# Tuning a minibinder against a fission yeast Smr domain protein

The target was the Smr domain-containing protein C11H11.03c from Schizosaccharomyces pombe.

Target sequence: MEEYEKFRALASKEAEKRGYLFQEAQHAYSAGNKAKAHELSQEGKLCGERMENYNRQAASAIYLYKNSQCNPDEIDLHGLYIDEAVQAVQQRIENCIRRGDNHLHIIVGRGNHSANHVEKLRPAIVRMLEQQSIKYNSEVNEGRIYVYLPSATSPIQPNFNCIQEPQEAYSRPQHSTLTDQVEPEKIVEEIATNCFPRLKTCCAIM

Starting minibinder, 64 residues: MSDEENIQILRDLFKEEGLSEEALQYGIEIYKKMPSPKQGLELVQNIAREENGEEHAKDMLEMM

Modelled complex:
Amino acid sequence: MEEYEKFRALASKEAEKRGYLFQEAQHAYSAGNKAKAHELSQEGKLCGERMENYNRQAASAIYLYKNSQCNPDEIDLHGLYIDEAVQAVQQRIENCIRRGDNHLHIIVGRGNHSANHVEKLRPAIVRMLEQQSIKYNSEVNEGRIYVYLPSATSPIQPNFNCIQEPQEAYSRPQHSTLTDQVEPEKIVEEIATNCFPRLKTCCAIM
Amino acid sequence: MSDEENIQILRDLFKEEGLSEEALQYGIEIYKKMPSPKQGLELVQNIAREENGEEHAKDMLEMM
């Protein structure tokens, strides 16, 4: 079930209420009632905080769902708002560099059904990579971006044969991991706290 | 309309109304805080057209 869809809906309701409250605050200000304008603005800010909390939870759930099925060298951005996606990639690159990874595949999508979103997402990711002087290759036809990461890791066995059966023996992160013993809600909350701490969400994707 | 088009509309309006560049920056920030581009444009246009638009924009942003 898409728990994140419920959070997205709640965030959207708070965003609508916030907009209404700011409009009413402007009307109260125009009428000379600055105290009322202040009260309405404060209510709007609270709605904004709730909206951000709901979107953080949604983004965390989407991220966990989409990326628990991916290869370890991939990050899937489907379902994330642009600012959420940029932040997730930034965090992932930092983690990849700490691990000594030498690349990352960013899955942005092809834009078949959400062309407007994909048209904004890919440039935003590219802009962030360029701002940090990170090399990349755009794989537009595959809905991907290949990121080159600096690596100081010693070579894995020079005669490590990718054609050997060992590659199949430790293929895929099929390892039943410690995450099988960790509460999913704690994992989602941890991702929300660590990866999406202060996101402002664009509602246009809805 | 794109945000760039909406912001240009606000620049032209603030210039026409005789409002300062500082007030325009307040208006742009208010525009960005609204949940949709249409609501943002409408709200800031209402502020700019008031006789006290300069003070209104500043005070509104401070409350938001």

The site lay mainly on the target's helices, from Ala15 to His38. At one end, the binder's loop after helix 2 sat near target Arg18 and Gly19. Farther along, binder helices 3 and 4 covered a surface mixing aromatic Phe22 and Tyr29 with polar Gln26 and Ser30.

All structures and binding effects here were computed, and only experiments could confirm them. A script made each mutant from the working design, meaning the best one so far.

## Lys32Phe, Gly53Pro and His56Gln

Together, these swaps were predicted to boost binding. Binder His56 had rested against target Gln26, Tyr29 and Ser30. Glutamine, whose amide both donates and accepts hydrogen bonds, bonded to Gln26 and Ser30 while staying against Tyr29. Binder Phe32 reached target Arg198, Pro53 made no lasting contact, and the pose shifted. All three swaps were carried forward.

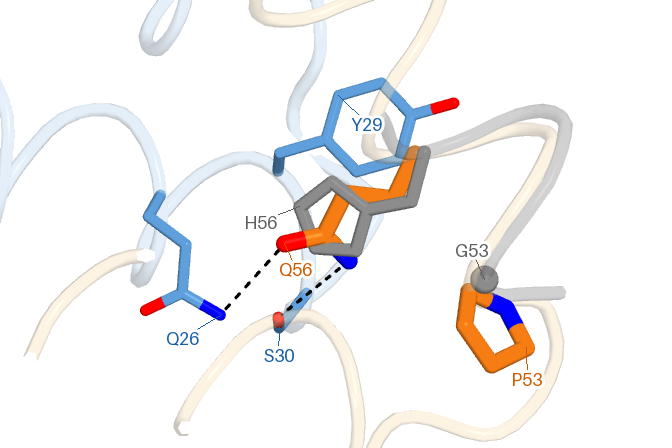
His56Gln and Gly53Pro, with old side chains in gray, new ones in orange, and target Gln26, Tyr29 and Ser30 in blue. Only one of the repeated predictions is pictured each time, with dashes for its possible hydrogen bonds; only those that persist from model to model count as bonds in the text.

## Glu42Thr, Leu43Tyr and Met64Gln

This mutant was predicted to diminish binding sharply. Binder Leu43 had leaned on target Gln26 and binder Met64 on target Phe22, while the glutamate only grazed target Gln23. Enlarging one hydrophobic side chain and making the other polar may have spoiled the fit, but the new pose was too uncertain to tell.

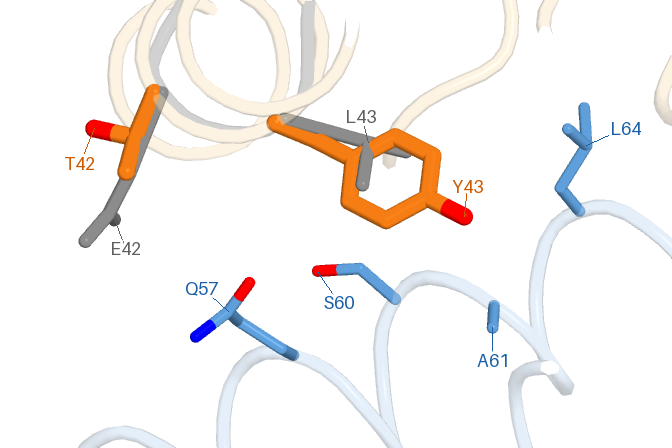
Leu43Tyr and Glu42Thr, with the old binder overlaid on the new pose near target Gln57, Ser60, Ala61 and Leu64.

## Tyr31Trp, Met34Trp and Leu43Thr

Predicted binding diminished with this trio. Binder Met34 had covered target Gly19 and Phe22, whereas tryptophan met Phe22 and Gln23, perhaps too bulky to settle over the glycine. The binder shifted, its position 31 lost target Arg198, and its Thr43 still touched target Gln26.

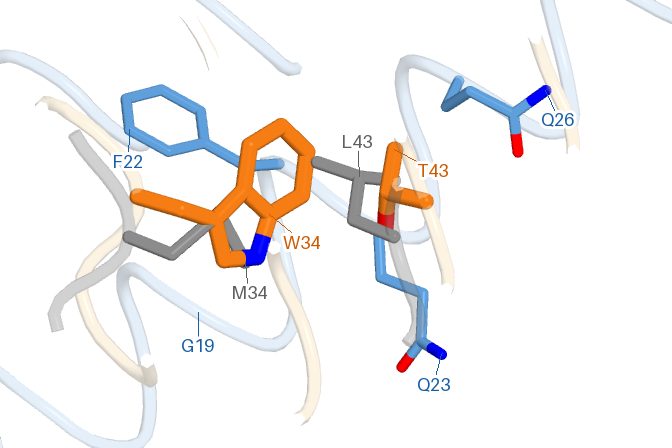
Met34Trp and Leu43Thr beside target Gly19, Phe22, Gln23 and Gln26.

## Ser36Asp, Asn52Lys and Gln56Met

These swaps were expected to diminish binding. Methionine lay against target Tyr29 and Ser30 but lacked glutamine's hydrogen bonds to Gln26 and Ser30. That loss was a plausible cause, since binder positions 36 and 52 had little or no target contact before or after.

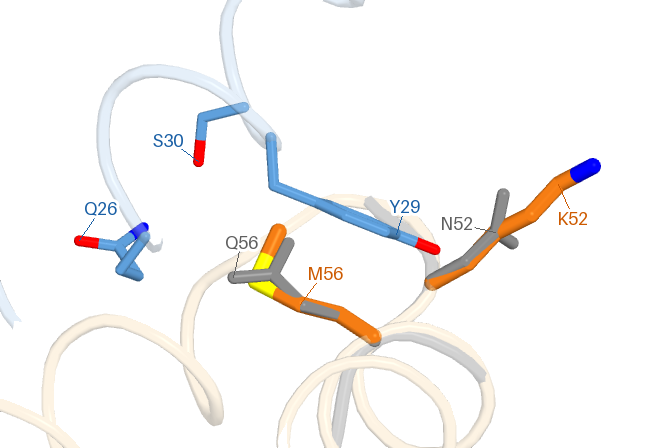
Gln56Met and Asn52Lys, overlaid in the new pose, with target Gln26, Tyr29 and Ser30.

## Pro35Tyr

On its own, Pro35Tyr was predicted to boost binding. The loop proline had touched target Ala15 and Gly19. In a shifted pose, tyrosine kept Ala15 and extended to target Arg18, Met51 and Cys202, suggesting that proline had left useful surface uncovered. The swap joined the working design.

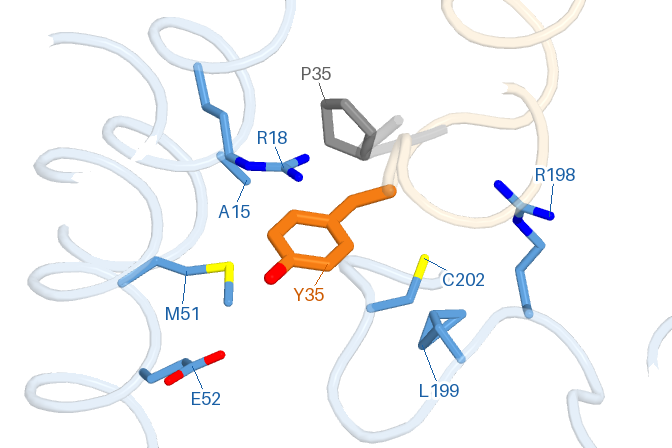
Pro35Tyr, overlaid in the new pose, among target Ala15, Arg18, Met51 and Cys202.

## Glu21Asp, Tyr35Asp and Asp59Glu

This combination diminished predicted binding. Binder Asp35 formed a salt bridge, a pairing of opposite charges, with target Arg18 but lost Cys202. Binder Glu59 kept its hydrogen bond to target Tyr29, and binder Asp21 met target Pro184. Elsewhere, binder Gln56 lost its bond to target Ser30, which may have helped outweigh the gains.

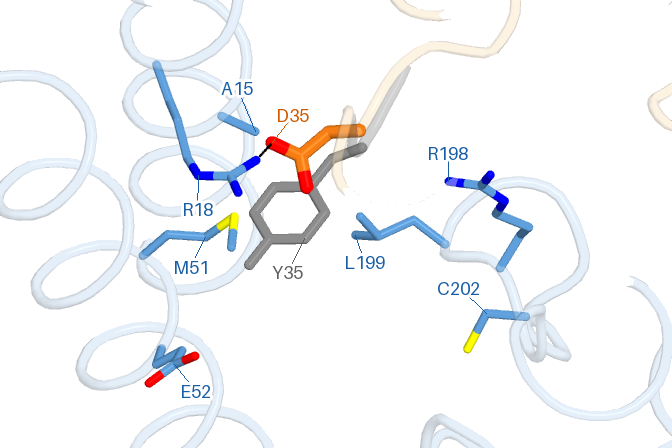
Tyr35Asp with target Ala15, Arg18, Met51 and Cys202.

## Gln39Arg and Glu50His

Predicted binding hardly moved with this pair, which was not kept. On binder helix 3, Arg39 added a salt bridge to target Glu16 and a hydrogen bond to Gln23. Binder His50 touched target Ser30 without glutamate's hydrogen bond. The effects may have cancelled, or both may have been small.

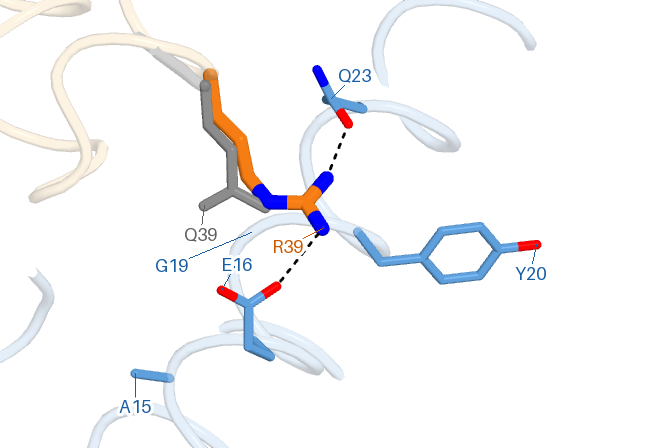
Gln39Arg near target Glu16, Gly19, Tyr20 and Gln23.

## Glu21Asp

Alone, Glu21Asp left modelled binding about the same and was set aside. Although the pose shifted, neither acid at this helix 2 position held a steady target contact. The earlier setback involving this swap therefore probably arose from its companions.

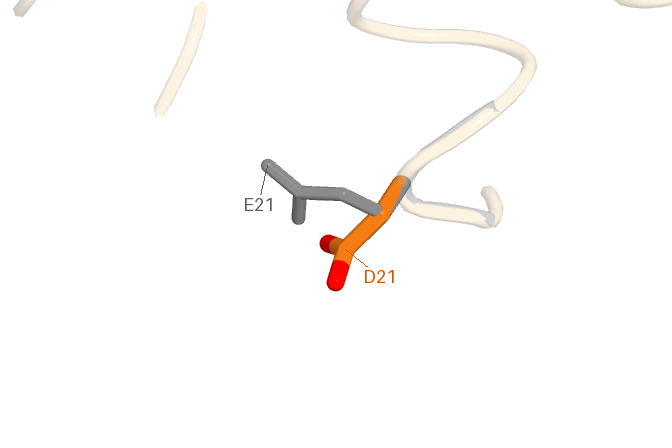
Glu21Asp, overlaid in the new pose, with no target residue near enough to draw.

## Gln25Asn, Phe32Trp and Met60Ser

Binding was predicted to diminish greatly with these swaps, and the binder could not be placed reliably. Its Gln25 and Phe32 had no stable target contacts in the working design, whereas its Met60 lay against target Ala25 and Gln26. Losing that long hydrophobic side chain was the likeliest cause, though it was never tested alone.

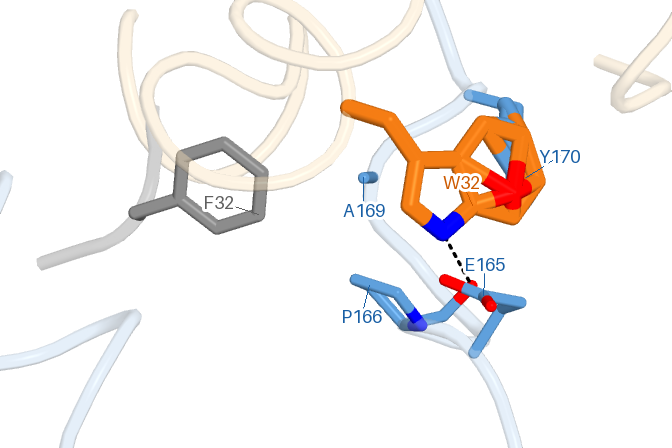
Phe32Trp, overlaid in the new pose, near target Glu165, Pro166, Ala169 and Tyr170.

## Lys33Leu and Tyr35Ile

This mutant was predicted to bind about as well as the working design, which stayed in place. Binder position 33 hydrogen-bonded to target Arg18 through its backbone, so leucine preserved the bond. Isoleucine retained tyrosine's contacts with target Arg18, Met51 and Cys202, suggesting that an aromatic ring was optional.

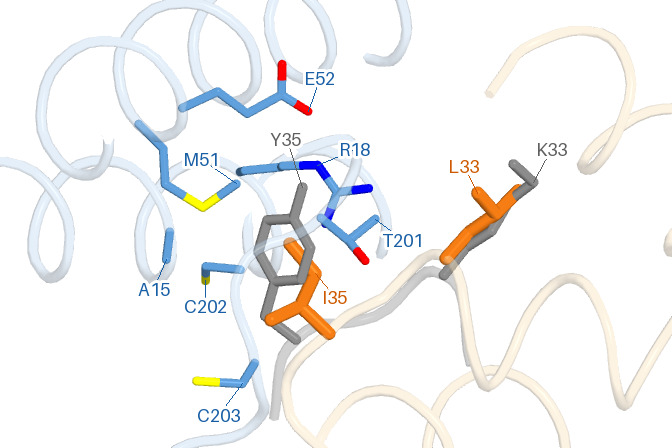
Tyr35Ile and Lys33Leu with target Arg18, Met51, Thr201 and Cys202.

## Gln25Asp and Tyr35Asp

These two aspartates probably diminished predicted binding. Binder Asp35 again paired with target Arg18, while binder position 25 stayed out of contact. The binder's Gln39 and Met63 lost target Gly19 and Ser41, respectively, possibly offsetting the salt bridge.

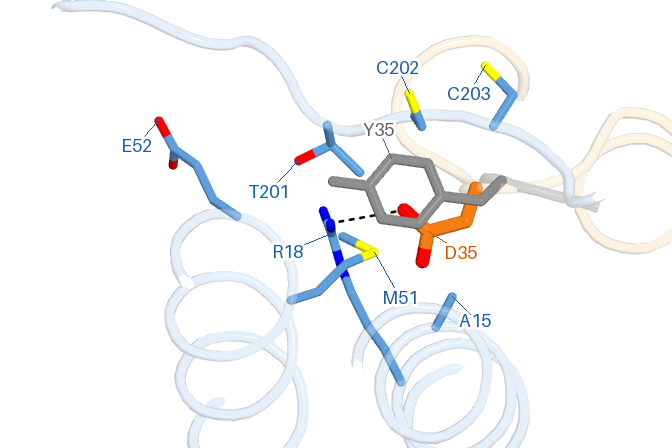
Tyr35Asp beside target Ala15, Arg18, Met51 and Cys203.

## Phe32Asp, Pro37Trp and Glu55Tyr

A steep drop in binding was predicted for this set, with no dependable pose. Binder Pro37 had only brushed target Met206, binder Glu55 had skimmed target Tyr29 and Lys34, and the phenylalanine had no steady partner. Such light contacts did not explain so large a loss.

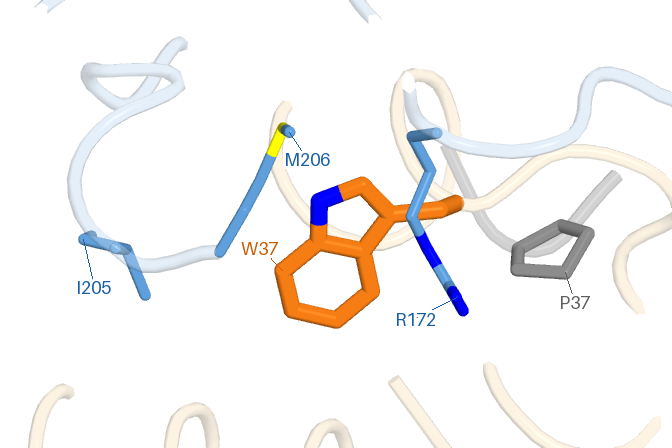
Pro37Trp, overlaid in the new pose, near target Arg172, Ile205 and Met206.

## Met64Trp

Met64Trp was predicted to diminish binding. At the binder's tail, tryptophan kept methionine's contact with target Phe22 and added a hydrogen bond to Ser41. However, the pose shifted, and binder Tyr35 lost target Arg18 and Met51. Extra bulk at one spot may have displaced useful contacts at another.

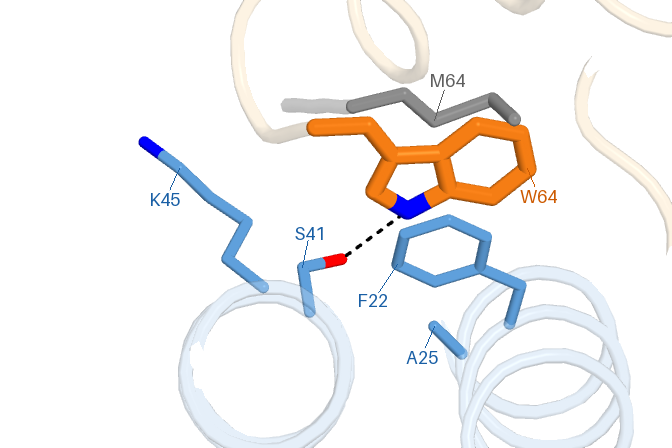
Met64Trp with target Phe22, Ala25, Ser41 and Lys45.

## Glu42Asn

Computed binding was essentially unchanged by Glu42Asn, and it was not adopted. Both side chains only grazed target Gln23, so the negative charge seemed to matter little at this edge of the interface.

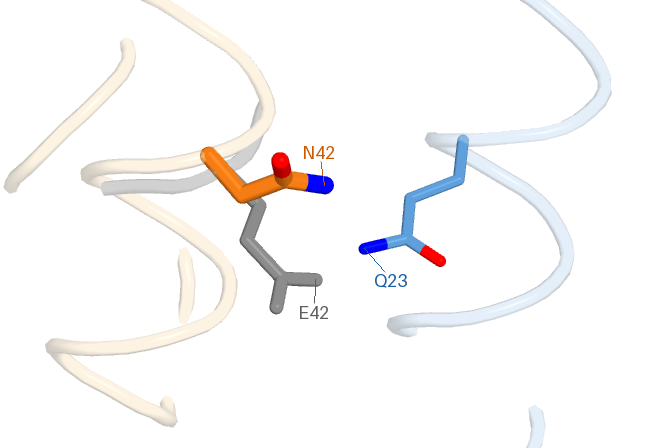
Glu42Asn next to target Gln23.

## Tyr35Asp and Glu50Ser

This pair was predicted to boost binding slightly, and both swaps entered the working design. Binder Asp35 kept target Ala15 and Met51 and formed the salt bridge to Arg18. Serine gave up glutamate's hydrogen bond to target Ser30, while in the shifted pose binder Asn46 met target Gln26. Because Asp35 had also appeared in less favorable mutants, its value apparently depended on the accompanying swaps.

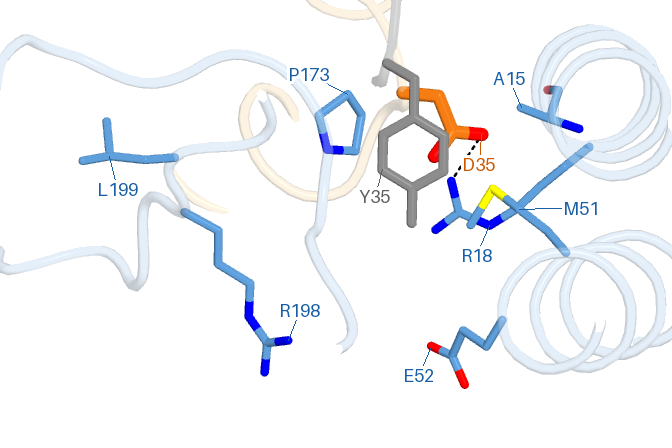
Tyr35Asp among target Ala15, Arg18, Met51 and Glu52.

## Gln56His

Restoring the starting histidine slightly diminished predicted binding. It touched target Gln26 and Tyr29 but lacked the hydrogen bonds to Gln26 and Ser30. Although the pose also moved, this single swap supported a modest contribution from glutamine to the first mutant's gain.

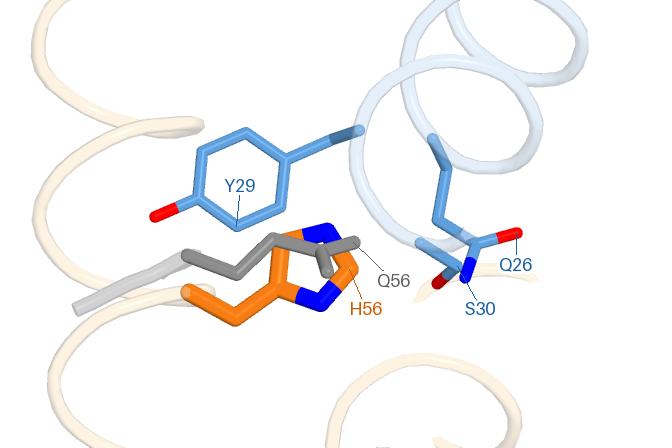
Gln56His facing target Gln26, Tyr29 and Ser30.

## Gln25His

Gln25His made no clear difference to predicted binding and was left behind. Glutamine had no steady partner, whereas histidine reached target Leu178, Ile187 and Ile191, outside the main site. Meanwhile, the shifted binder lost contacts with target Gln23 and Lys34, perhaps an even trade.

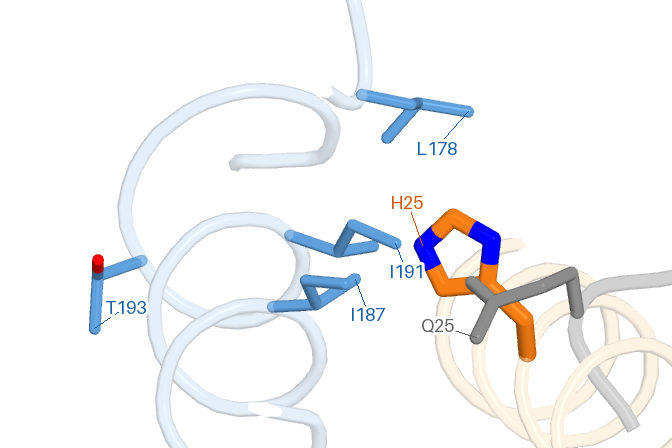
Gln25His near target Leu178, Ile187, Ile191 and Thr193.

## Gln56Glu and Asp59Glu

The two glutamates were predicted to diminish binding slightly. Binder Glu56 kept a hydrogen bond to target Gln26 but not to Ser30, and binder Glu59 touched target Tyr29 without bonding to it. Those lost bonds could explain the dip, though the pose also shifted and neither swap was isolated.

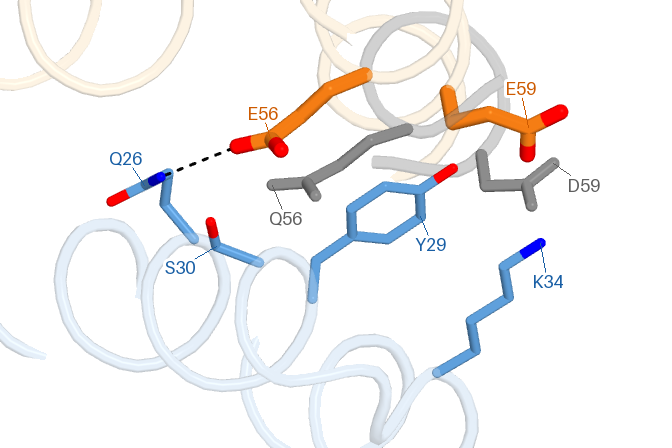
Gln56Glu and Asp59Glu with target Gln26, Tyr29, Ser30 and Lys34.

## The final design

The best design overall came from the Tyr35Asp and Glu50Ser mutant: MSDEENIQILRDLFKEEGLSEEALQYGIEIYFKMDSPKQGLELVQNIARSENPEEQAKDMLEMM

Relative to the start, it carried Lys32Phe, Pro35Asp, Glu50Ser, Gly53Pro and His56Gln. Together these were predicted to boost binding greatly, with moderate confidence in the modelled interface.

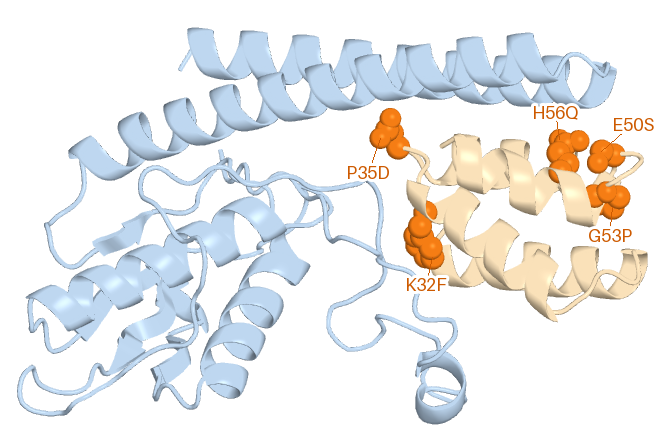
The final complex, with the target in pale blue, the binder in pale orange and side chains changed from the start as orange spheres.

## What this target wants from a binder

The predictions favored hydrogen-bonding side chains on binder helix 4: glutamine at 56 for target Gln26 and Ser30, and aspartate at 59 for target Tyr29. Around these they favored medium-sized hydrophobic residues. Binder Met34 and Met64 met target Phe22, binder Leu43 and Met60 met target Gln26, and binder Met63 covered target Tyr29, Ala37 and His38.

At binder position 35, they favored a side chain reaching target Arg18 and Met51. Tyrosine improved on proline, isoleucine looked comparable in a paired swap, and aspartate came out ahead only alongside binder Ser50.

The predictions argued against tryptophan at binder position 64 and against replacing its Gln56. Changes to binder Met34, Leu43 or Met60 also looked risky, though they were tried only in combinations. Extra contacts beyond the main site brought no reliable predicted gain, particularly when central ones were lost in exchange.